Engineer: The target is the damage-inducible protein DinB from Acidobacteriota, possibly one domain of it: MAVTPEALRTHLDYTVWASRRLVNAASSLPAEELTRDFRSADHSILGTLVHVYAADRVWFGRIHGNPPARFIDPENDMRLEVLQNNWPALYKCWQEWASGLSEDSIGSKISYKDLKGNPYETPLWQIVLHVVNHGTHHRGQVSGFLRALGHTPPPVDLIAYYREISHATHK

The starting nanobody, numbered sequentially along its chain, is: QVQLQESGGGLVQAGGSLRLSCAASGSISSYLAMGWYRQAPGKQREFVAISTDEGSFLAGSVKGRFTISRDNAKNTVYLQMNSLEPEDTAVYYCNVLKKSEEYWGQGTQVTVSA

Structure prediction before any mutation:
């Protein structure tokens, strides 16, 4: 097997851990720094983190046959409190759903359409890995923006997560 | 802190229905996730349902028989349980997520007789 249900669950736990750490860092920023335009596709730290949240929301909807009508609602989604409240709630849904993954279910194909309406079928395990990897890509951008502002970003590398949970199991 | 008030448990015959309620009190925002877990005798606690502003999600074992809804003005989540089976017998726990912190109710007993 290319991947196991346990590996998928662990990587979902990682992406939750990493996103939470960056949201906490972002919550400490002055509003001007949170929204500063770095001239990237999603502009700011806030915009980049909201993009990851929105993608996580879209993929959960696709998996369950109920994708949202739009990727981002600019009037309601572009706020730090969404990242502090709605994103953890969505992640709880991801993690509870992932607790039921099996060898058979992760190989099953999900039918969905992209934002342009083009149809796709993708094995579930690839979708989960994409969600984690997509988050990692954008979290790298946020870490870079934090450094450009003169802040030291929190560690969010996968290996840092594995080291942390290894110490927790010795309690 | 969040305080939880559960109600609606009891004894019901197979095929019957019950509606559980859980009101959250304290400082609660409209972004609070609210849901239900259950624990049968000798088994581990398992997920049943969750409601968020983005929608709801039910465990596969109860999908089609149970429905979750919420009243945001009252910070209350409801679990409508239809077509109850003896295997649904458990203590049902309300669970509330505020940011990254979980809050649990004391539980309410649901007993489904054959």
């Amino acid at each position: 097997m290319a991947v196991t249900p346990e590996a998928l669950r662990t990587h979902l736990d990682y992406t939750v851990w990493a996103s939470r750490r960056l949201v906490n860092a972002a919550s400490s920023l002055p509003a001007e720094e949170l929204t500063r335009d770095f001239r990237s596709a999603d502009h700011s730290i806030l915009g980049t983190l909201v993009h990851v949240y929105a993608a996580d929301r879209v993929w959960f909807g696709r998996i369950h046959g109920n994708p949202p009508a739009r990727f981002i609602d600019p009037e309601n989604d572009m706020r730090l409190e969404v990242l502090q409240n709605n994103w953890p709630a969505l992640y709880k849904c991801w993690q509870e759903w992932a607790s039921g993954l099996s060898e058979d279910s992760i190989g099953s194909k999900i039918s969905y359409k992209d934002l342009k309406g083009n149809p796709y079928e993708t094995p579930l395990w690839q979708i989960v890995l994409h969600v984690v990897n997509h988050g990692t890509h954008h979290r790298g951008q946020v870490s870079g923006f934090l450094r450009a502002l003169g802040h030291t970003p929190p560690p969010v590398d996968l290996i840092a997560y594995y080291r942390e949970i290894s110490h927790a199991t010795h309690k | 802190q969040v305080q939880l008030q559960e109600s609606g448990g009891g004894l019901v015959q197979a095929g019957g229905s019950l509606r559980l309620s859980c009101a959250a009190s304290g400082s609660i925002s409209s972004y609070l996730a609210m849901g239900w877990y259950r624990q049968a005798p000798g088994k581990q606690r398992e997920f049943v349902a969750i409601s968020t502003d983005e929608g709801s999600f039910l465990a596969g074992s109860v999908k089609g028989r149970f429905t979750i809804s919420r009243d945001n003005a009252k910070n209350t989540v409801y679990l409508q349980m239809n077509s109850l089976e003896p295997e649904d017998t458990a203590v049902y726990y309300c669970n509330v997520l505020k940011k990254s912190e979980e809050y649990w109710g004391q539980g309410t007993q649901v007993t489904v007789s054959a």

Analyst: Every structure and outcome here is computed by structure prediction, not measured in an assay.

Engineer: What does Asn95 to Ser do in the binder's CDR3?

Analyst: Predicted binding is about the same. Asn95 hydrogen-bonds to the target's Lys92, while the shorter serine makes no lasting contact, so that bond seems dispensable. The starting design remains the template.

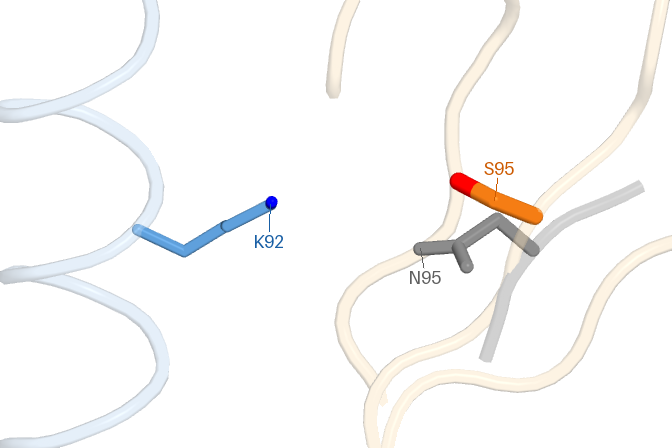
Asn95 to Ser near the target's Lys92, with the old side chain gray, the new one orange and target residues blue. Throughout, dashed lines are the polar contacts of just the one model drawn; the text counts only contacts that most of the models share.

Engineer: And Tyr31 to Asn, in CDR1?

Analyst: This mutant is expected to be a stronger binder and becomes the template. Tyrosine hydrogen-bonds to the target's Arg79 and rests against Asn85 and Asn86. Asparagine bonds to Asn86 instead, and the binder's Leu32 settles against Asn85. A compact amide may suit this polar patch.

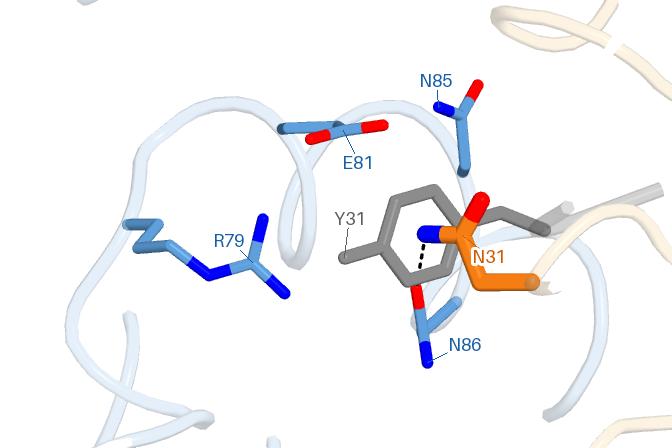
Tyr31 to Asn beside the target's Arg79, Glu81, Asn85 and Asn86.

Engineer: What about Glu54 to Asp with Phe57 to Tyr, in CDR2?

Analyst: The pair is predicted to improve binding, and both carry forward. Aspartate keeps glutamate's hydrogen bond to the target's Tyr53 and salt bridge with its Arg57. Tyrosine, like phenylalanine, lies against the target's Phe60, His64 and Trp97. Such similar contacts don't reveal which replacement helps.

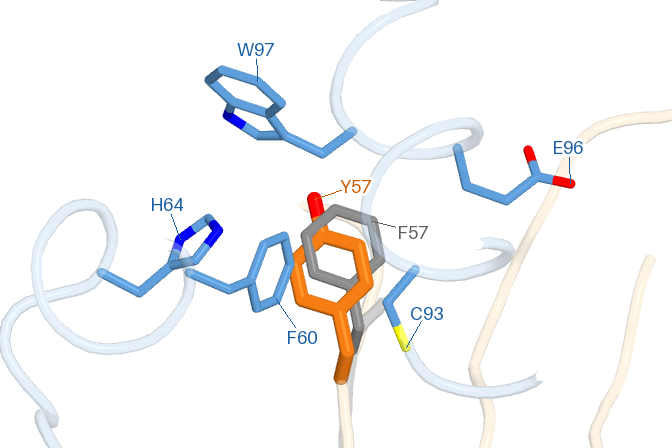
Phe57 to Tyr among the target's Phe60, His64 and Trp97.

Engineer: How does Asp54 to Val with Lys99 to Leu fare?

Analyst: It is predicted to bind far worse, so the template stays. Valine cannot form aspartate's hydrogen bond or salt bridge and only grazes the target's Tyr53. In CDR3, leucine preserves lysine's contact with the target's Gln84. The lost polar bonds are a plausible cause, though either replacement could contribute.

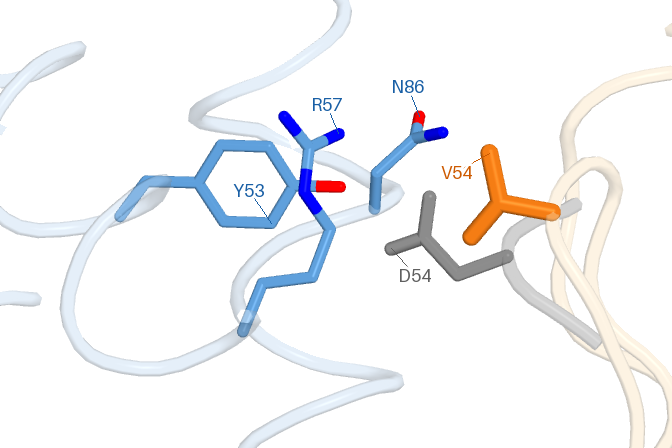
Asp54 to Val near the target's Tyr53, Arg57 and Asn86.

Engineer: Suppose we combine Ala33 to Gly, Tyr57 to Ser and Glu102 to Thr?

Analyst: Expect a much weaker binder, which is set aside. In the template, Ala33 touches the target's Ala89, Tyr57 covers its aromatic patch, and Glu102 forms a salt bridge with its Lys92. The mutant has no reliably predicted placement, so its contacts are unknown and no single replacement can be blamed.

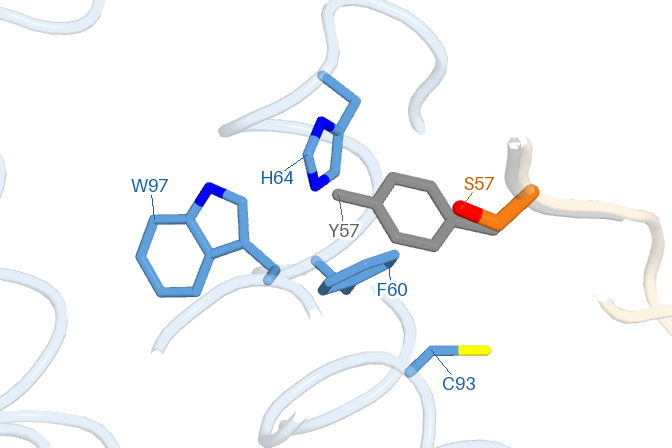
Tyr57 to Ser, overlaid on the template's pose, near the target's Phe60, His64 and Trp97.

Engineer: What happens with Asn31 to Phe, Asp54 to Thr and Ser100 to Gly?

Analyst: Together they are predicted to impair binding, and none is kept. Phenylalanine finds no stable contact where asparagine sat loosely. Threonine touches the target's Arg57 but loses the salt bridge and the bond to Tyr53. Glycine gives up serine's hydrogen bond to the target's Arg20. The polar losses may add up.

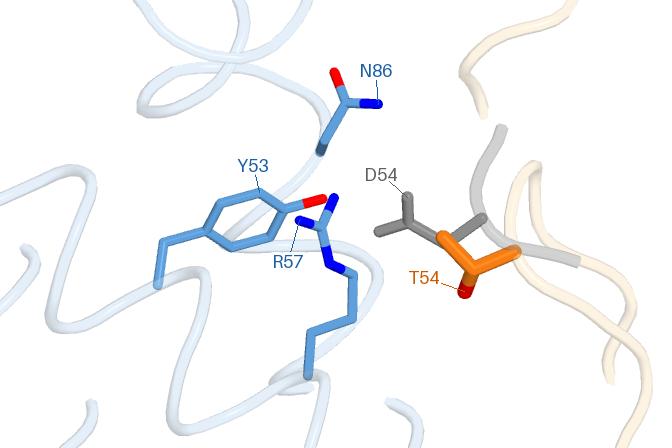
Asp54 to Thr beside the target's Tyr53, Arg57 and Asn86.

Engineer: And Asp54 to Gln, Gly55 to Phe and Leu97 to Ile?

Analyst: This mutant is predicted to bind far better and is the new template. Glutamine trades the salt bridge for hydrogen bonds to the target's Tyr53, Arg57, Asp77 and Asn86; its amide can both donate and accept. Phenylalanine adds hydrophobic contact with the target's Ala89 and Leu90, where glycine offered none. Isoleucine keeps leucine's contacts with the target's Pro88, Ala89 and Lys92. The CDR2 changes look the likeliest contributors, but neither is tested alone.

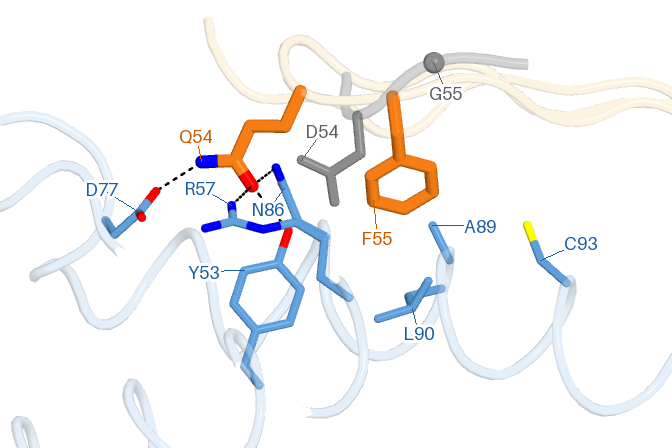
Asp54 to Gln and Gly55 to Phe with the target's Tyr53, Arg57, Asp77, Asn86, Ala89 and Leu90.

Engineer: What does Lys99 to Gly do by itself?

Analyst: It is predicted to impair binding sharply, so lysine stays. Packing against the target's Gln84 gives way to a backbone hydrogen bond, while the bond to Asn85 persists. Farther off, the binder's Tyr37 and Gln54 lose bonds to the target's Lys92 and Asn86, respectively. The loop may seat differently, with effects across the interface.

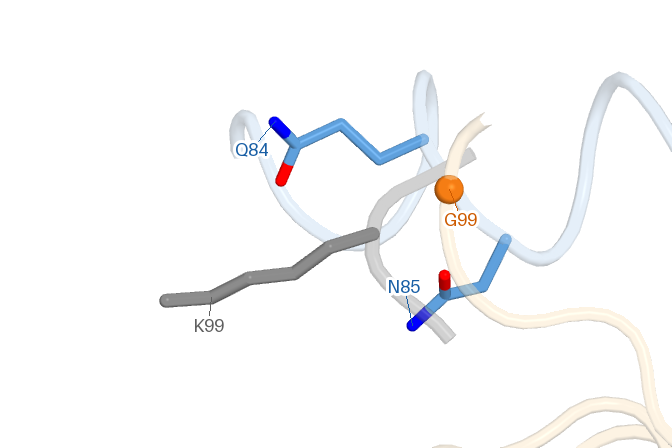
Lys99 to Gly beside the target's Gln84 and Asn85.

Engineer: How about Asp53 to Asn with Ser100 to Gly?

Analyst: Predicted binding hardly changes, and the template stands. Asparagine keeps aspartate's hydrogen bond to the target's Asn86, suggesting the charge is unnecessary. Position 100 now bonds to the target's Gln84 through its backbone, which glycine can also do.

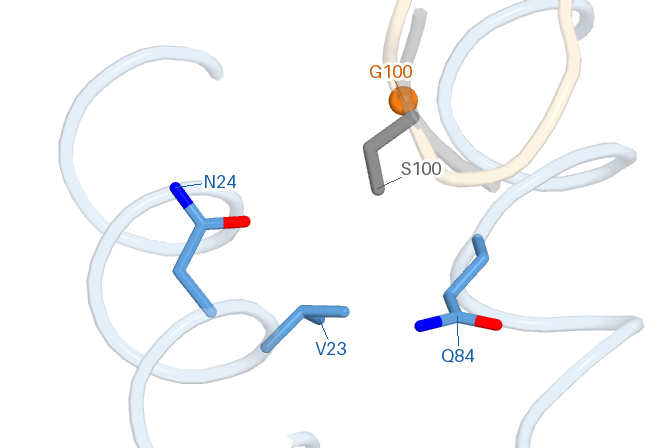
Ser100 to Gly near the target's Val23, Asn24 and Gln84.

Engineer: And Asn31 to Ile with Gln54 to Glu?

Analyst: That is expected to be a far weaker binder, and is dropped. Isoleucine loses asparagine's contacts with the target's Glu81, Asn85 and Asn86. Glutamate forms a salt bridge with the target's Arg57 but loses glutamine's hydrogen-bond network and puts negative charge near Asp77. The binder also shifts. Repulsion may contribute, although the two replacements can't be separated.

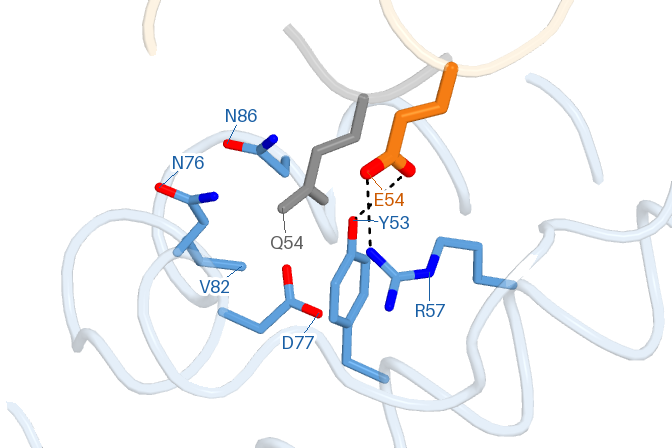
Gln54 to Glu among the target's Tyr53, Arg57, Asp77 and Asn86.

Engineer: What about Leu32 to Asp with Lys99 to Gly?

Analyst: The mutant is predicted to bind much worse and is not adopted. Aspartate, like leucine, only brushes the target's Asn85. Glycine again loses the packing on Gln84, and the binder's Asn31, Ile50 and Thr52 shed contacts. Lys99 to Gly alone could account for this.

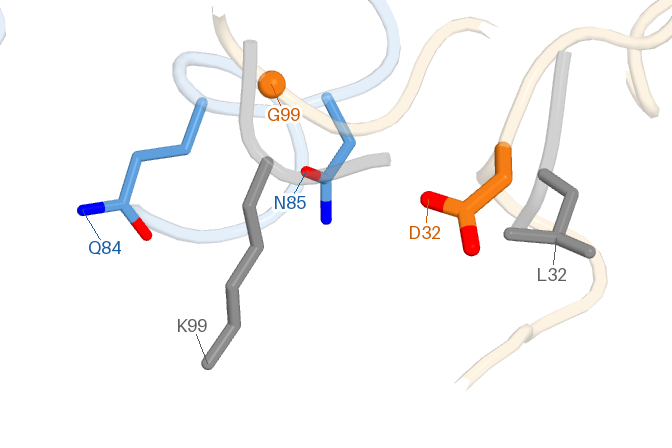
Leu32 to Asp and Lys99 to Gly near the target's Gln84 and Asn85, with the template overlaid on the mutant's pose.

Engineer: And Lys99 to Gly with Ser100 to Gly?

Analyst: Binding is predicted to stay about level, so the template is unchanged. Lysine's packing goes, but backbone bonds to the target's Gln84 and Asn85 remain, and Gly100 adds one to Arg20. The second glycine offsets the first, perhaps by letting the loop settle. Lysine is therefore not essential in every context.

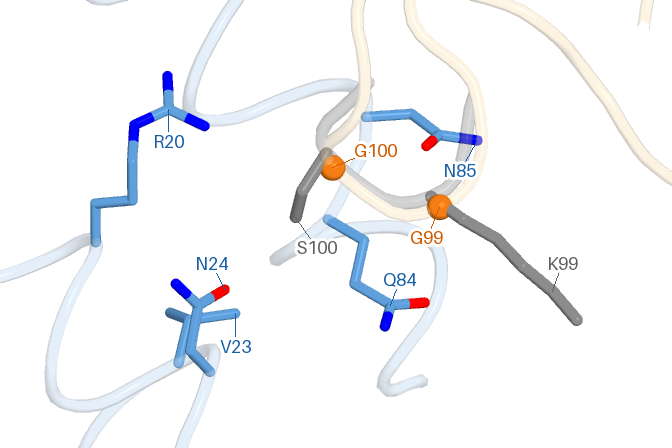
Lys99 to Gly and Ser100 to Gly near the target's Arg20, Gln84 and Asn85.

Engineer: How does Lys99 to Leu with Ser100 to Thr compare?

Analyst: It is expected to be a weaker binder, so neither carries forward. Both positions keep their backbone bonds, and both new side chains touch the target's Gln84. The binder's Thr52 loses contact with the target's Asn86, but the contacts don't clearly explain the decline.

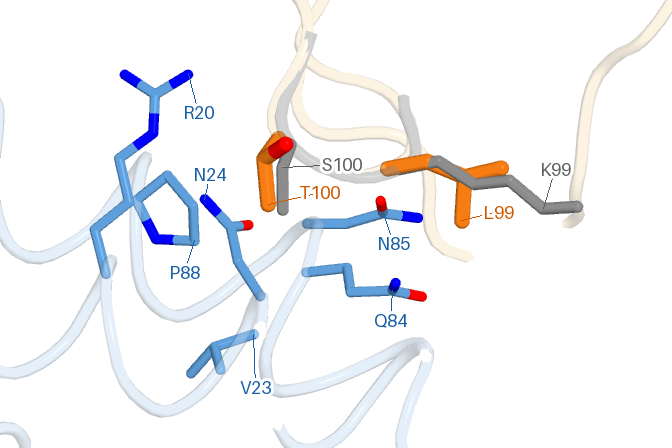
Lys99 to Leu and Ser100 to Thr near the target's Gln84, Asn85 and Pro88.

Engineer: What of Ser29 to Ile, Asp53 to Glu and Ile97 to Phe?

Analyst: These are predicted to impair binding greatly, and the template holds. Isoleucine loses serine's hydrogen bond to the target's Glu81. Glutamate swaps the bond to the target's Asn86 for a salt bridge with Arg79. Phenylalanine keeps touching the target's Pro88 and Ala89 but not Lys92, which also loses its bond to the binder's Tyr37. Any of these could matter.

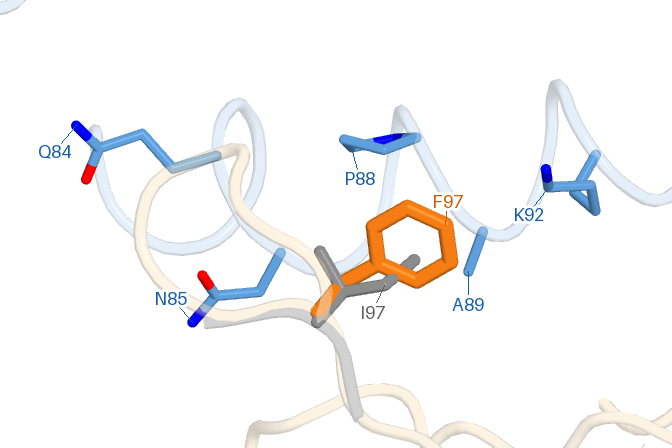
Ile97 to Phe beside the target's Pro88, Ala89 and Lys92.

Engineer: And Asn31 to Gly, Leu32 to Asp and Ser100 to Gly?

Analyst: No real change in binding is predicted, and the template is retained. Gly31 keeps only the backbone bond to the target's Asn85, to which Asp32 and Gly100 now also bond. These gains may balance the lost asparagine contacts and aspartate's closeness to the target's negative Glu81.

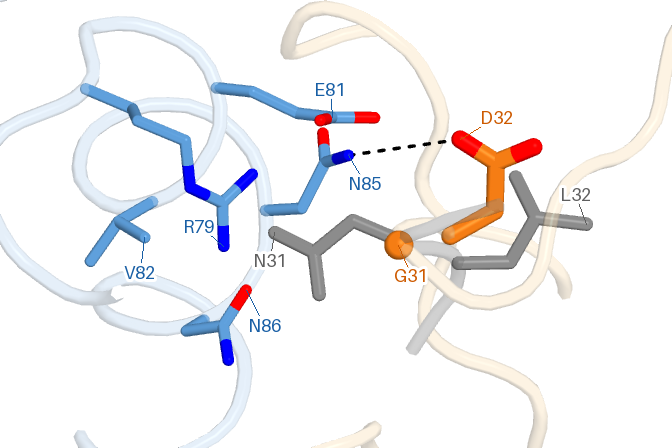
Asn31 to Gly and Leu32 to Asp near the target's Glu81, Asn85 and Asn86.

Engineer: Which design comes out best overall?

Analyst: The one carrying Tyr31 to Asn, Glu54 to Gln, Gly55 to Phe, Phe57 to Tyr and Leu97 to Ile. It is predicted to bind far better than the start, with a confidently modelled interface: QVQLQESGGGLVQAGGSLRLSCAASGSISSNLAMGWYRQAPGKQREFVAISTDQFSYLAGSVKGRFTISRDNAKNTVYLQMNSLEPEDTAVYYCNVIKKSEEYWGQGTQVTVSA

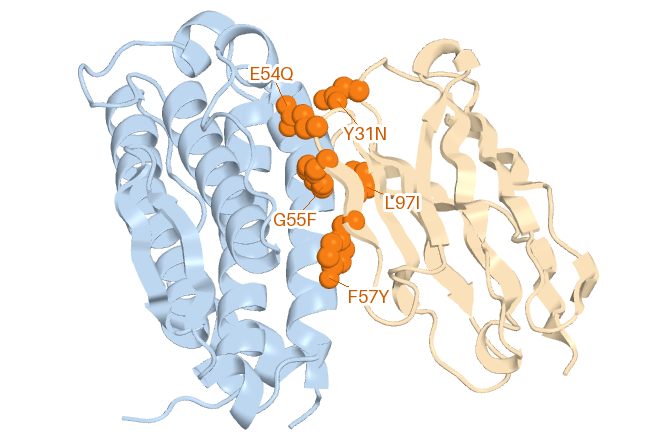
The whole final complex, with the target pale blue, the binder pale orange and side chains that differ from the start as orange spheres.

Engineer: So what does this target want from a binder?

Analyst: The predictions favor a CDR2 that combines hydrogen bonding with aromatic packing: glutamine at 54 for the target's Tyr53, Arg57, Asp77 and Asn86, phenylalanine at 55 for its Ala89 and Leu90, and tyrosine at 57 for its Phe60 and His64. They favor small residues at binder positions 29, 31 and 53, able to hydrogen-bond with the target's Glu81, Asn85 or Asn86. Around the target's Lys92, the best design places an aliphatic residue at 97, Tyr37 and acidic Glu102, while binder positions 99 and 100 make backbone bonds to the target's Asn85 and Gln84.

The predictions disfavor glycine at 99 unless 100 is also glycine. With less certainty, since these come in combinations, they argue against bulky hydrophobic residues at 31, valine or threonine at 54, and a return to glutamate there once Phe55 and Ile97 are in place.